# Designing a minibinder against an Enterococcus DUF5085 domain-containing protein

Target sequence: MKIEKRPLYMKNLISFTKEIHPSDWEKGLTTLEVLELEDGLYQTGPLFFSIKDVPDNEEKAFTFYMPINWTTEFPPELTTVAFIDELSIDEAVLLRQADNEDNFLSARKLIDKYAEEEQLILDEETFVVCIEAYGEYILDIYVPIKDVI

Starting binder (76 residues): QVFDEVEKLMKKRGGKASIAFLILYLIQLLEDDDDGFLDDDEIEEIVDEFLERFPKNGNPKVREFFLRVLKIWFRR

Backbone model:
């Protein structure tokens, strides 16, 4: 799959944040499906998540996102969930993984190698957009560009 | 107990807390326990007790989603 530069823009997001092992990534997406129980709340775009390393920990900090049709509020007792008006990444390095590929950590390493060759400074956060196509999943891996050397 | 905390949240919100938010809050409370693993019988008991305490949410789809989410996070 070819590496490209593209923006990533999303609006009206419900987020769910948890430290998990990367092999458990689907658990976070499935948890957001609970929101399908809400009348009048509709998913308006693909589910996605972001990953940040946690120092000296095999678990990573994941944030799972669902784009929705409305702004919403959560009880303060529910501390793992939030509403985000806008996520705006003006430019990122994009790598698309083919059907049923879920090795987004190896994809990050390829993006890092590309960035080294292109003298780009990347953000620490990796975004993974989950796109359904004809009963299959395509993972788009975005890493924000912080600067150019 | 976990269900007492969920009932307190619902009462604080005047009985208007959404079913999805109550489920997410229950999951959060269960994860705060030190021993986070449950067998299938324990998971079914939790879901059945939740539906008994909050009967306006007796939609079979609620039970299905709740069971699935608890099994994902807590089943050994």
């Amino acid at each position: 799959m070819k590496i490209e530069k593209r923006p990533l823009y999303m609006k009206n997001l419900i987020s769910f944040t948890k430290e998990i092992h990367p092999s458990d990534w689907e658990k976070g997406l499935t948890t957001l499906e609970v929101l399908e129980l809400e009348d009048g709340l509709y998913q308006t775009g693909p589910l996605f998540f972001s990953i940040k390393d946690v120092p000296d920990n095999e678990e990573k900090a994941f944030t799972f996102y669902m784009p929705i049709n409305w702004t919403t509020e959560f009880p303060p007792e529910l501390t793992t969930v939030a509403f985000i008006d806008e996520l705006s990444i003006d430019e990122a390095v994009l790598l698309r993984q083919a059907d049923n590929e879920d090795n987004f950590l190896s994809a990050r390493k390829l993006i890092d190698k590309y960035a080294e060759e292109e003298q780009l400074i990347l953000d620490e956060e990796t975004f993974v957009v989950c796109i359904e196509a004809y009963g299959e999943y395509i993972l788009d891996i975005y890493v924000p560009i912080k600067d150019v050397i | 107990q976990v269900f007492d905390e969920v009932e307190k949240l619902m009462k604080k919100r005047g009985g208007k807390a959404s079913i999805a938010f109550l489920i997410l809050y229950l999951i959060q409370l269960l994860e705060d326990d030190d021993d986070g693993f449950l067998d299938d019988d324990e998971i079914e008991e939790i879901v059945d007790e939740f539906l008994e305490r909050f009967p306006k949410n007796g939609n079979p789809k609620v039970r299905e989603f709740f069971l699935r989410v608890l099994k994902i996070w807590f089943r050994r």

The site on the target combines a helical stretch from K27 to L37, followed by E38, with strand residues F16, K18 and I20 and a loop from F74 to T80 that leads into V81. Binder helices 1 and 2 face the loop, while helices 2 and 4 meet the target helix.

All structures, and all gains, losses and ties reported here, are computed estimates rather than measurements. Each step mutates the binder and is compared with the incumbent, the best design so far.

## Helix 4 and its neighbours

What happens with Q1G, R13Y and W73N together? Q1 has no stable contact, R13 rests on target P75, and W73 lies against target F16, K18, I20 and K27 while hydrogen-bonding to T31. The ranking holds level, and the starting design stays. Y13 adds contact and a hydrogen bond with target E77, while N73 gives up the ring's packing and bonds to target K18 and T31. These effects may offset each other.

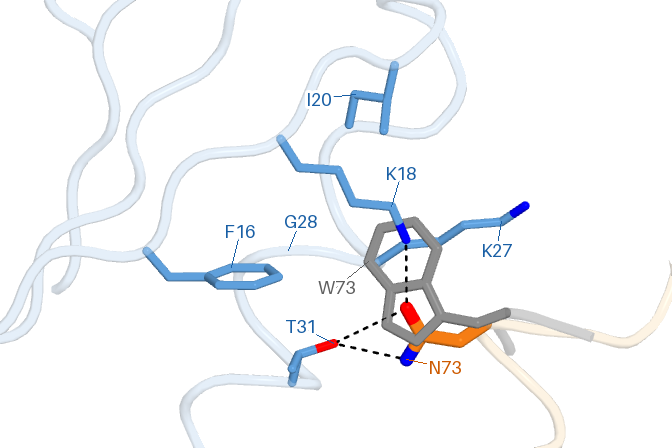
W73N beside target F16, K18, I20, K27 and T31, with the old side chain gray, the new one orange and target residues blue. Dashes in these pictures mark polar contacts in a single prediction; a bond that most other predictions lack is treated as absent in the text.

How does I72H fare? I72 sits against target K27 and T30, and its backbone bonds to K27. The mutation is expected to reduce affinity. H72 keeps the same partners, so the contacts offer little explanation, though a polar ring may suit this spot less than an aliphatic group.

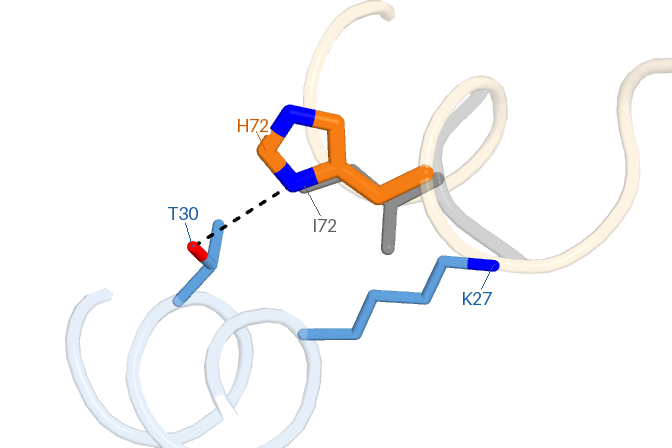
I72H with target K27 and T30.

What about W73Q alone, replacing the ring that spans target F16, K18, I20 and K27? Predicted binding is essentially unchanged, and the mutation is not kept. Q73 hydrogen-bonds to target T31 and the K27 backbone. Fresh contacts elsewhere, including binder L24 and F65 with target V34, may compensate for the ring.

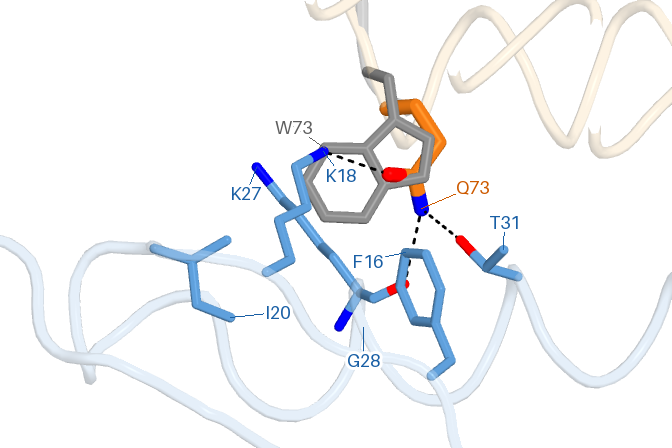
W73Q among target F16, K18, I20, K27 and T31.

## Between the target helix and loop

What follows from K12R, L24F and V69F? K12 forms a salt bridge with target E77, L24 touches target L78, and V69 touches target T31. The result is a predicted loss. R12 preserves the bridge, F24 leaves L78 for target F16, T31, V34, L35 and V81, and F69 spreads along the target helix. The two rings may crowd the interface despite their extra contacts.

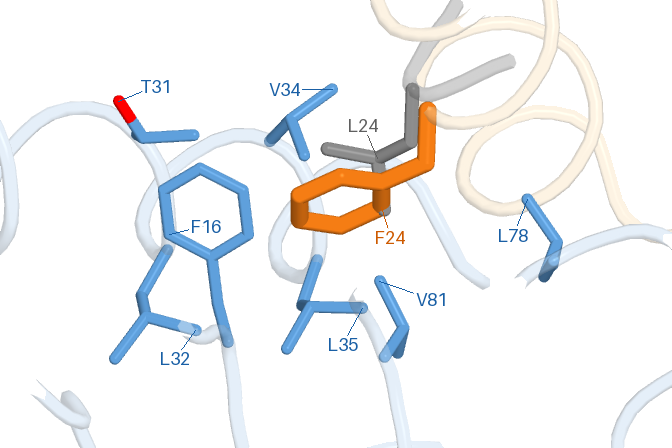
L24F with target F16, T31, V34, L35, L78 and V81.

How do F21R, Y25N and V69T compare? F21 lies on target F74 and P75, Y25 on target E77 and L78, and V69 on target T31. This design ranks far lower. R21 makes a salt bridge with target E38, but N25 retains only L78 and T69 scarcely reaches the target. The new polar contacts probably cannot repay the lost nonpolar packing.

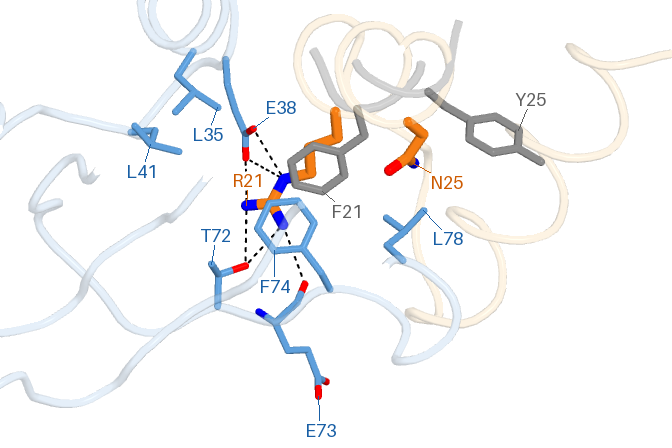
F21R and Y25N near target E38, T72, E73, F74 and L78.

What does F65M do, where the ring rests on target E36 and L37? It is predicted to improve binding, and this design becomes the incumbent. M65 contacts target E33, V34 and L37, and binder V69 also reaches V34. A flexible nonpolar chain seems to follow the helix surface better than a rigid ring.

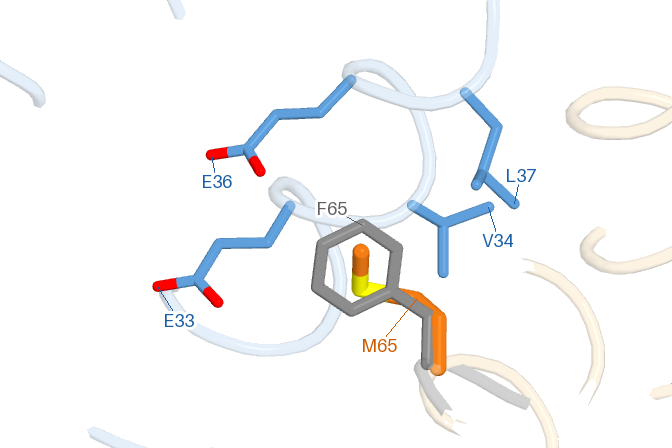
F65M with target E33, V34, E36 and L37.

What if L24E, Q28E and V62R add charges? L24 touches target V34 and L78, Q28 hydrogen-bonds to the target backbone at E77, T79 and T80, and V62 touches target L37. A large predicted loss follows, and the binder shifts position. E24 bonds to the target loop and R62 pairs with target E36, but E28 only grazes the loop. Burying a carboxylate at 24 is probably costly, and E28 lacks the amide that can donate hydrogen bonds to backbone carbonyls.

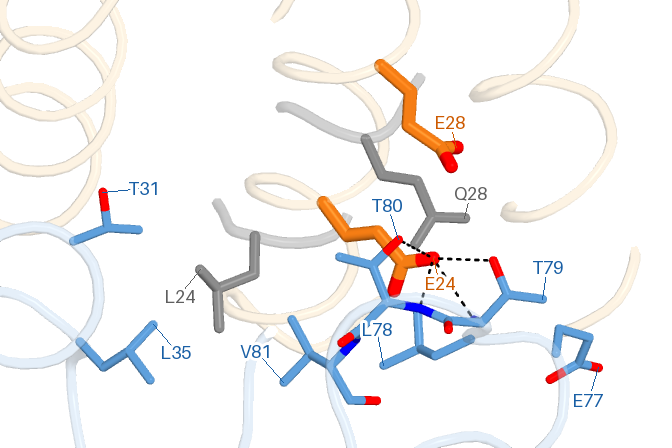
L24E and Q28E beside target E77, L78, T79, T80 and V81.

Where do A20K, F21Y and Y25F lead? A20 nestles against target V34 and L35, F21 against target F74, and Y25 against target E77 and L78. They are expected to reduce affinity sharply. K20 makes only glancing contact, Y21 adds a bond to the backbone of target E73, and F25 loses L78. Lysine may not fit where alanine does, though this step cannot single it out.

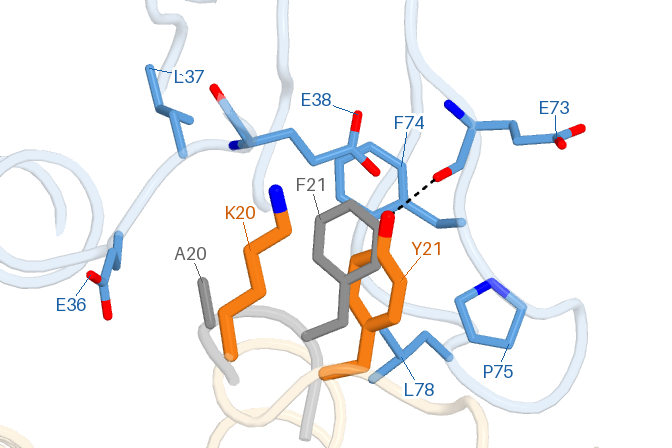
F21Y and A20K near target L37, E38, E73, F74 and P75.

What comes of shortening side chains with F21T, E31D and I72V? F21 touches target F74, E31 pairs with target K18, and I72 meets target K27 and T30. The design ranks higher, and all three mutations carry forward. T21 rests on target P75, D31 and V72 keep their predecessors' partners, and binder Q28 gains a hydrogen bond to target T80. Smaller residues may let helix 2 settle better, but the credit is shared.

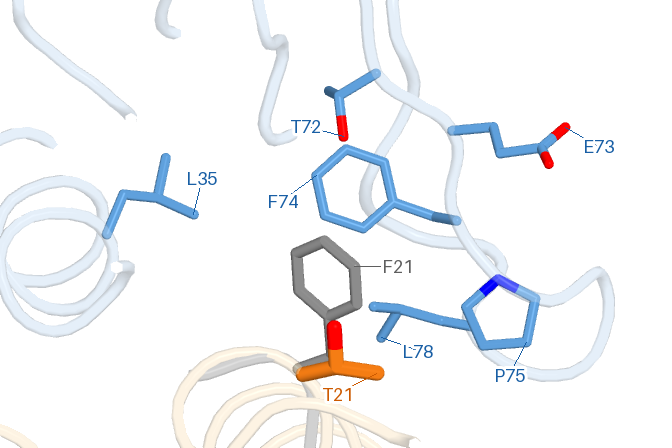
F21T beside target F74, P75 and L78.

What is the effect of I19R, I23M and Q28A? I19 brushes target L37, I23 contacts target V34, and Q28 bonds along the target loop. Together they are predicted to impair binding. Neither R19 nor M23 holds a contact, and A28 cannot make side-chain hydrogen bonds. The loop bonds and the packing on V34 are both plausible sources of the loss.

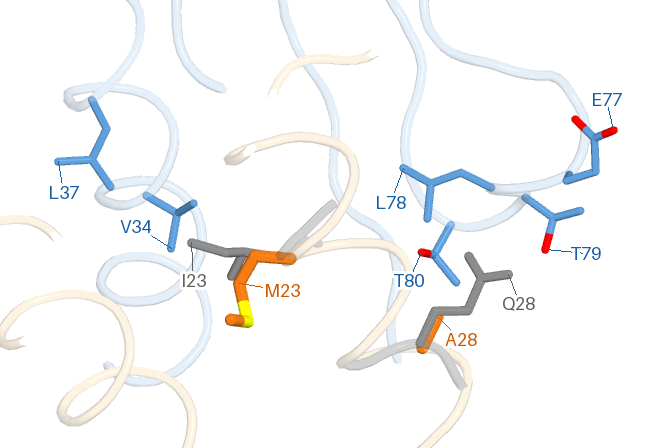
Q28A and I23M with target V34, L37, E77, L78, T79 and T80.

## The rim of the interface

How does the binder respond to I23E, D31Q and V72A? I23 touches target V34, D31 pairs with target K18, and V72 sits on target K27 and T30. The prediction hardly moves, so the incumbent stays. E23 only skims V34, Q31 touches K18 without a salt bridge, and A72 trades packing for a backbone bond to K27. These positions appear fairly forgiving.

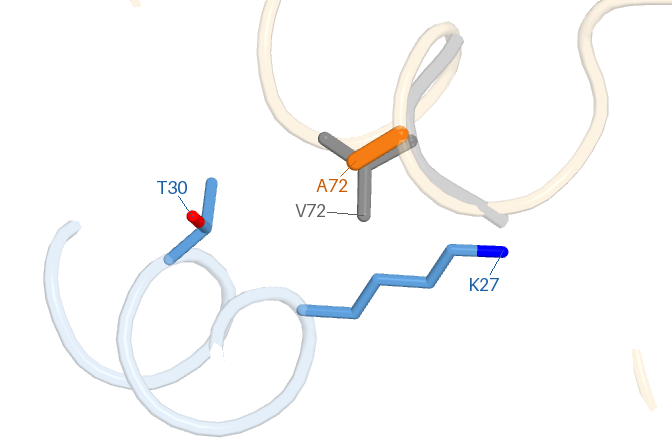
V72A with target K27 and T30.

What do R13Y, V47T and K61R bring? R13 lightly touches target P75, V47 has no stable contact, and K61 grazes target L37. This is a predicted gain, and the design takes over as incumbent. Y13 lies on target P75 and E77 and hydrogen-bonds to E77, R61 forms a salt bridge with target E36, and T47 stays clear of the target. Either new interaction could help, and R13Y's earlier appearance in a tied design leaves its own share uncertain.

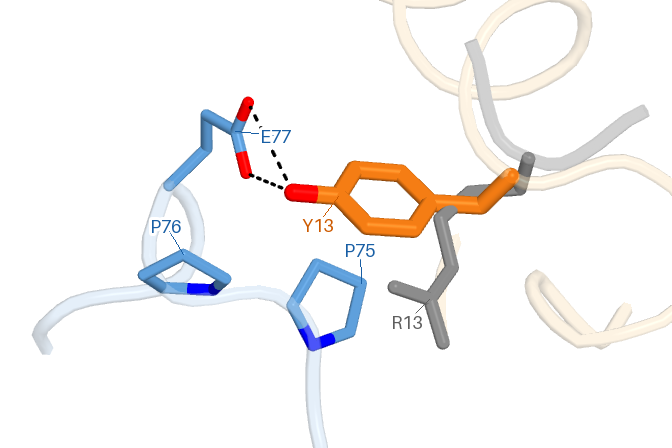
R13Y beside target P75, P76 and E77.

What happens with L9A, D31I and V69A? L9 covers target P75 and E77, D31 pairs with target K18, and V69 contacts target V34. The design ranks lower. A9 loses touch, A69 is almost out of reach, and I31 meets K18 without a charge. Since an earlier step tolerates losing that salt bridge, reduced packing is the likelier cause.

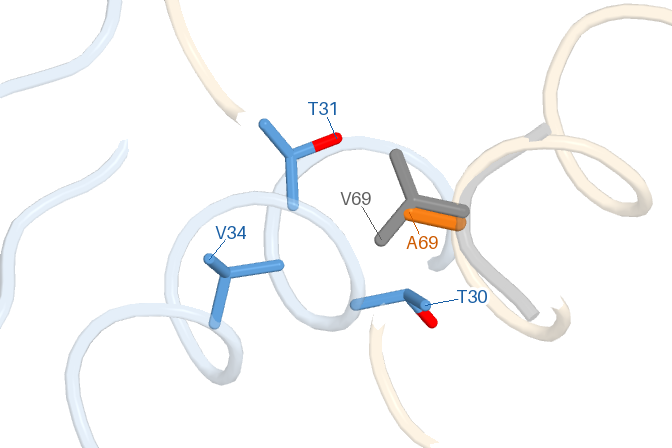
V69A with target T30, T31 and V34.

## Helix 4 along the target helix

And V69Q alone, replacing the valine on target V34? No clear change in affinity is predicted, and V69 stays. Q69 still touches V34 and hydrogen-bonds to target T31 and the T30 backbone, perhaps balancing contacts lost at binder A20 and V72.

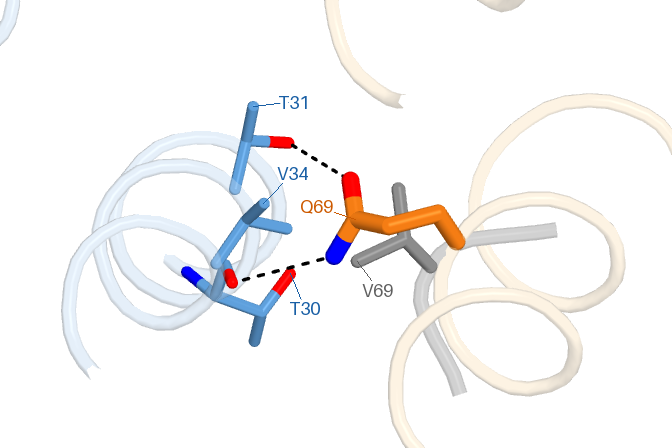
V69Q beside target T30, T31 and V34.

What does W73Q do in the current incumbent, where the ring still covers target F16, K18, I20 and K27? This time it is expected to reduce affinity. Q73 bonds to target K18, T31 and the K27 backbone, but binder A20, R68 and V72 each lose a contact. The ring's value apparently depends on the surrounding design, perhaps because the V34 contacts gained in the earlier attempt are already present.

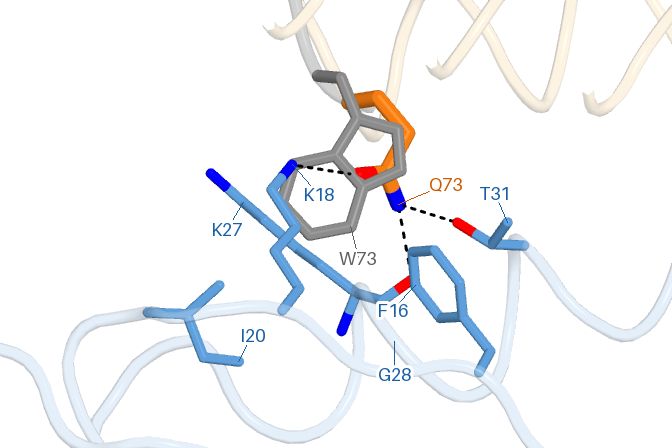
W73Q with target F16, K18, I20, K27 and T31.

How does R68K fare, given that R68 touches target T30 and pairs with E33? The two designs rank about equally, and R68 remains. K68 reproduces both interactions, suggesting that either long, positive side chain serves.

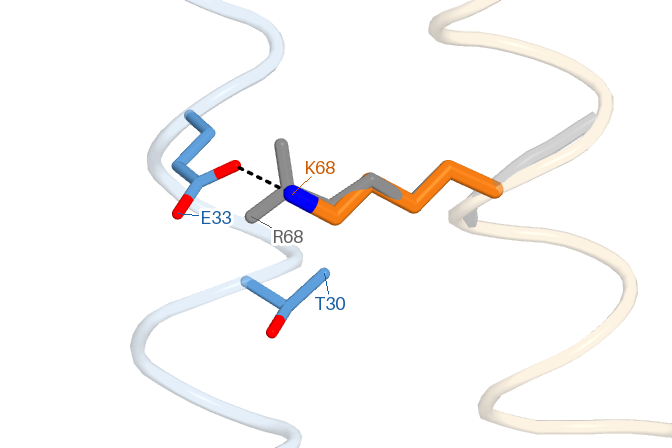
R68K with target T30 and E33.

What about V69Y, in place of the valine against target V34? It is predicted to impair binding severely. Y69 touches target T31 instead, while binder M65 loses V34 and A20 loses target L35. The ring probably pries the helices apart, consistent with the earlier loss involving V69F.

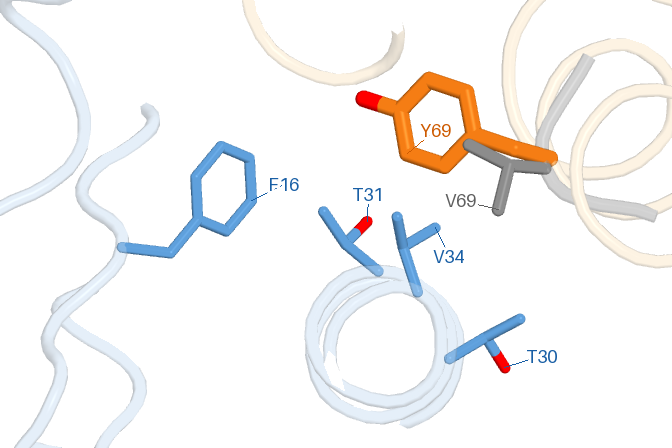
V69Y near target F16, T30, T31 and V34.

## What this target wants

The best design carries R13Y, F21T, E31D, V47T, K61R, F65M and I72V. It ranks far higher than the start, and its interface is modelled with confidence.

Final sequence: QVFDEVEKLMKKYGGKASIATLILYLIQLLDDDDDGFLDDDEIEEITDEFLERFPKNGNPRVREMFLRVLKVWFRR

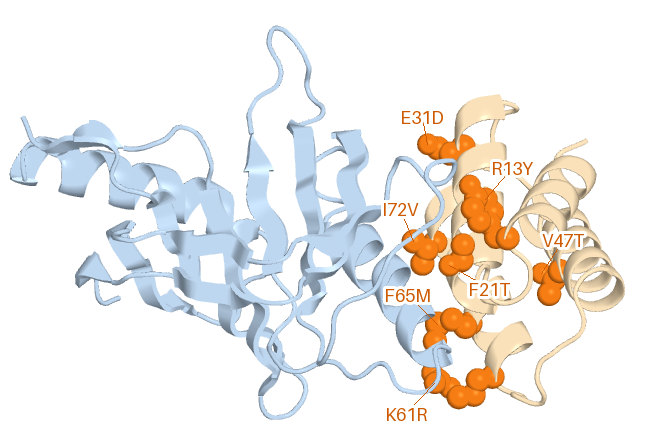
The final complex, with the target pale blue, the binder pale orange and side chains that differ from the start as orange spheres.

The predictions favor a closely fitted nonpolar centre, with binder A20, L24, M65 and V69 around target V34, L35 and L37. Methionine outranks phenylalanine at 65, and position 69 accepts valine or glutamine.

Along the target loop, the favored design uses L9, Y13 and a compact T21 on P75, Y25 on L78, and the amide of Q28 against the backbone, although these positions are tested only in combinations. At the other end, the predictions prefer a small aliphatic residue at binder position 72 and, in the final design, tryptophan at 73.

Complementary charges line the rim: binder K12, R61 and R68 (or lysine) meet target E77, E36 and E33, while binder D31 makes an apparently dispensable bridge to target K18.

The predictions argue against aromatic rings at 69 and histidine at 72 and, less directly, against charges at 20, 21 or 24 and loss of the amide at 28. Extra contacts appear to help only when they leave the central packing intact.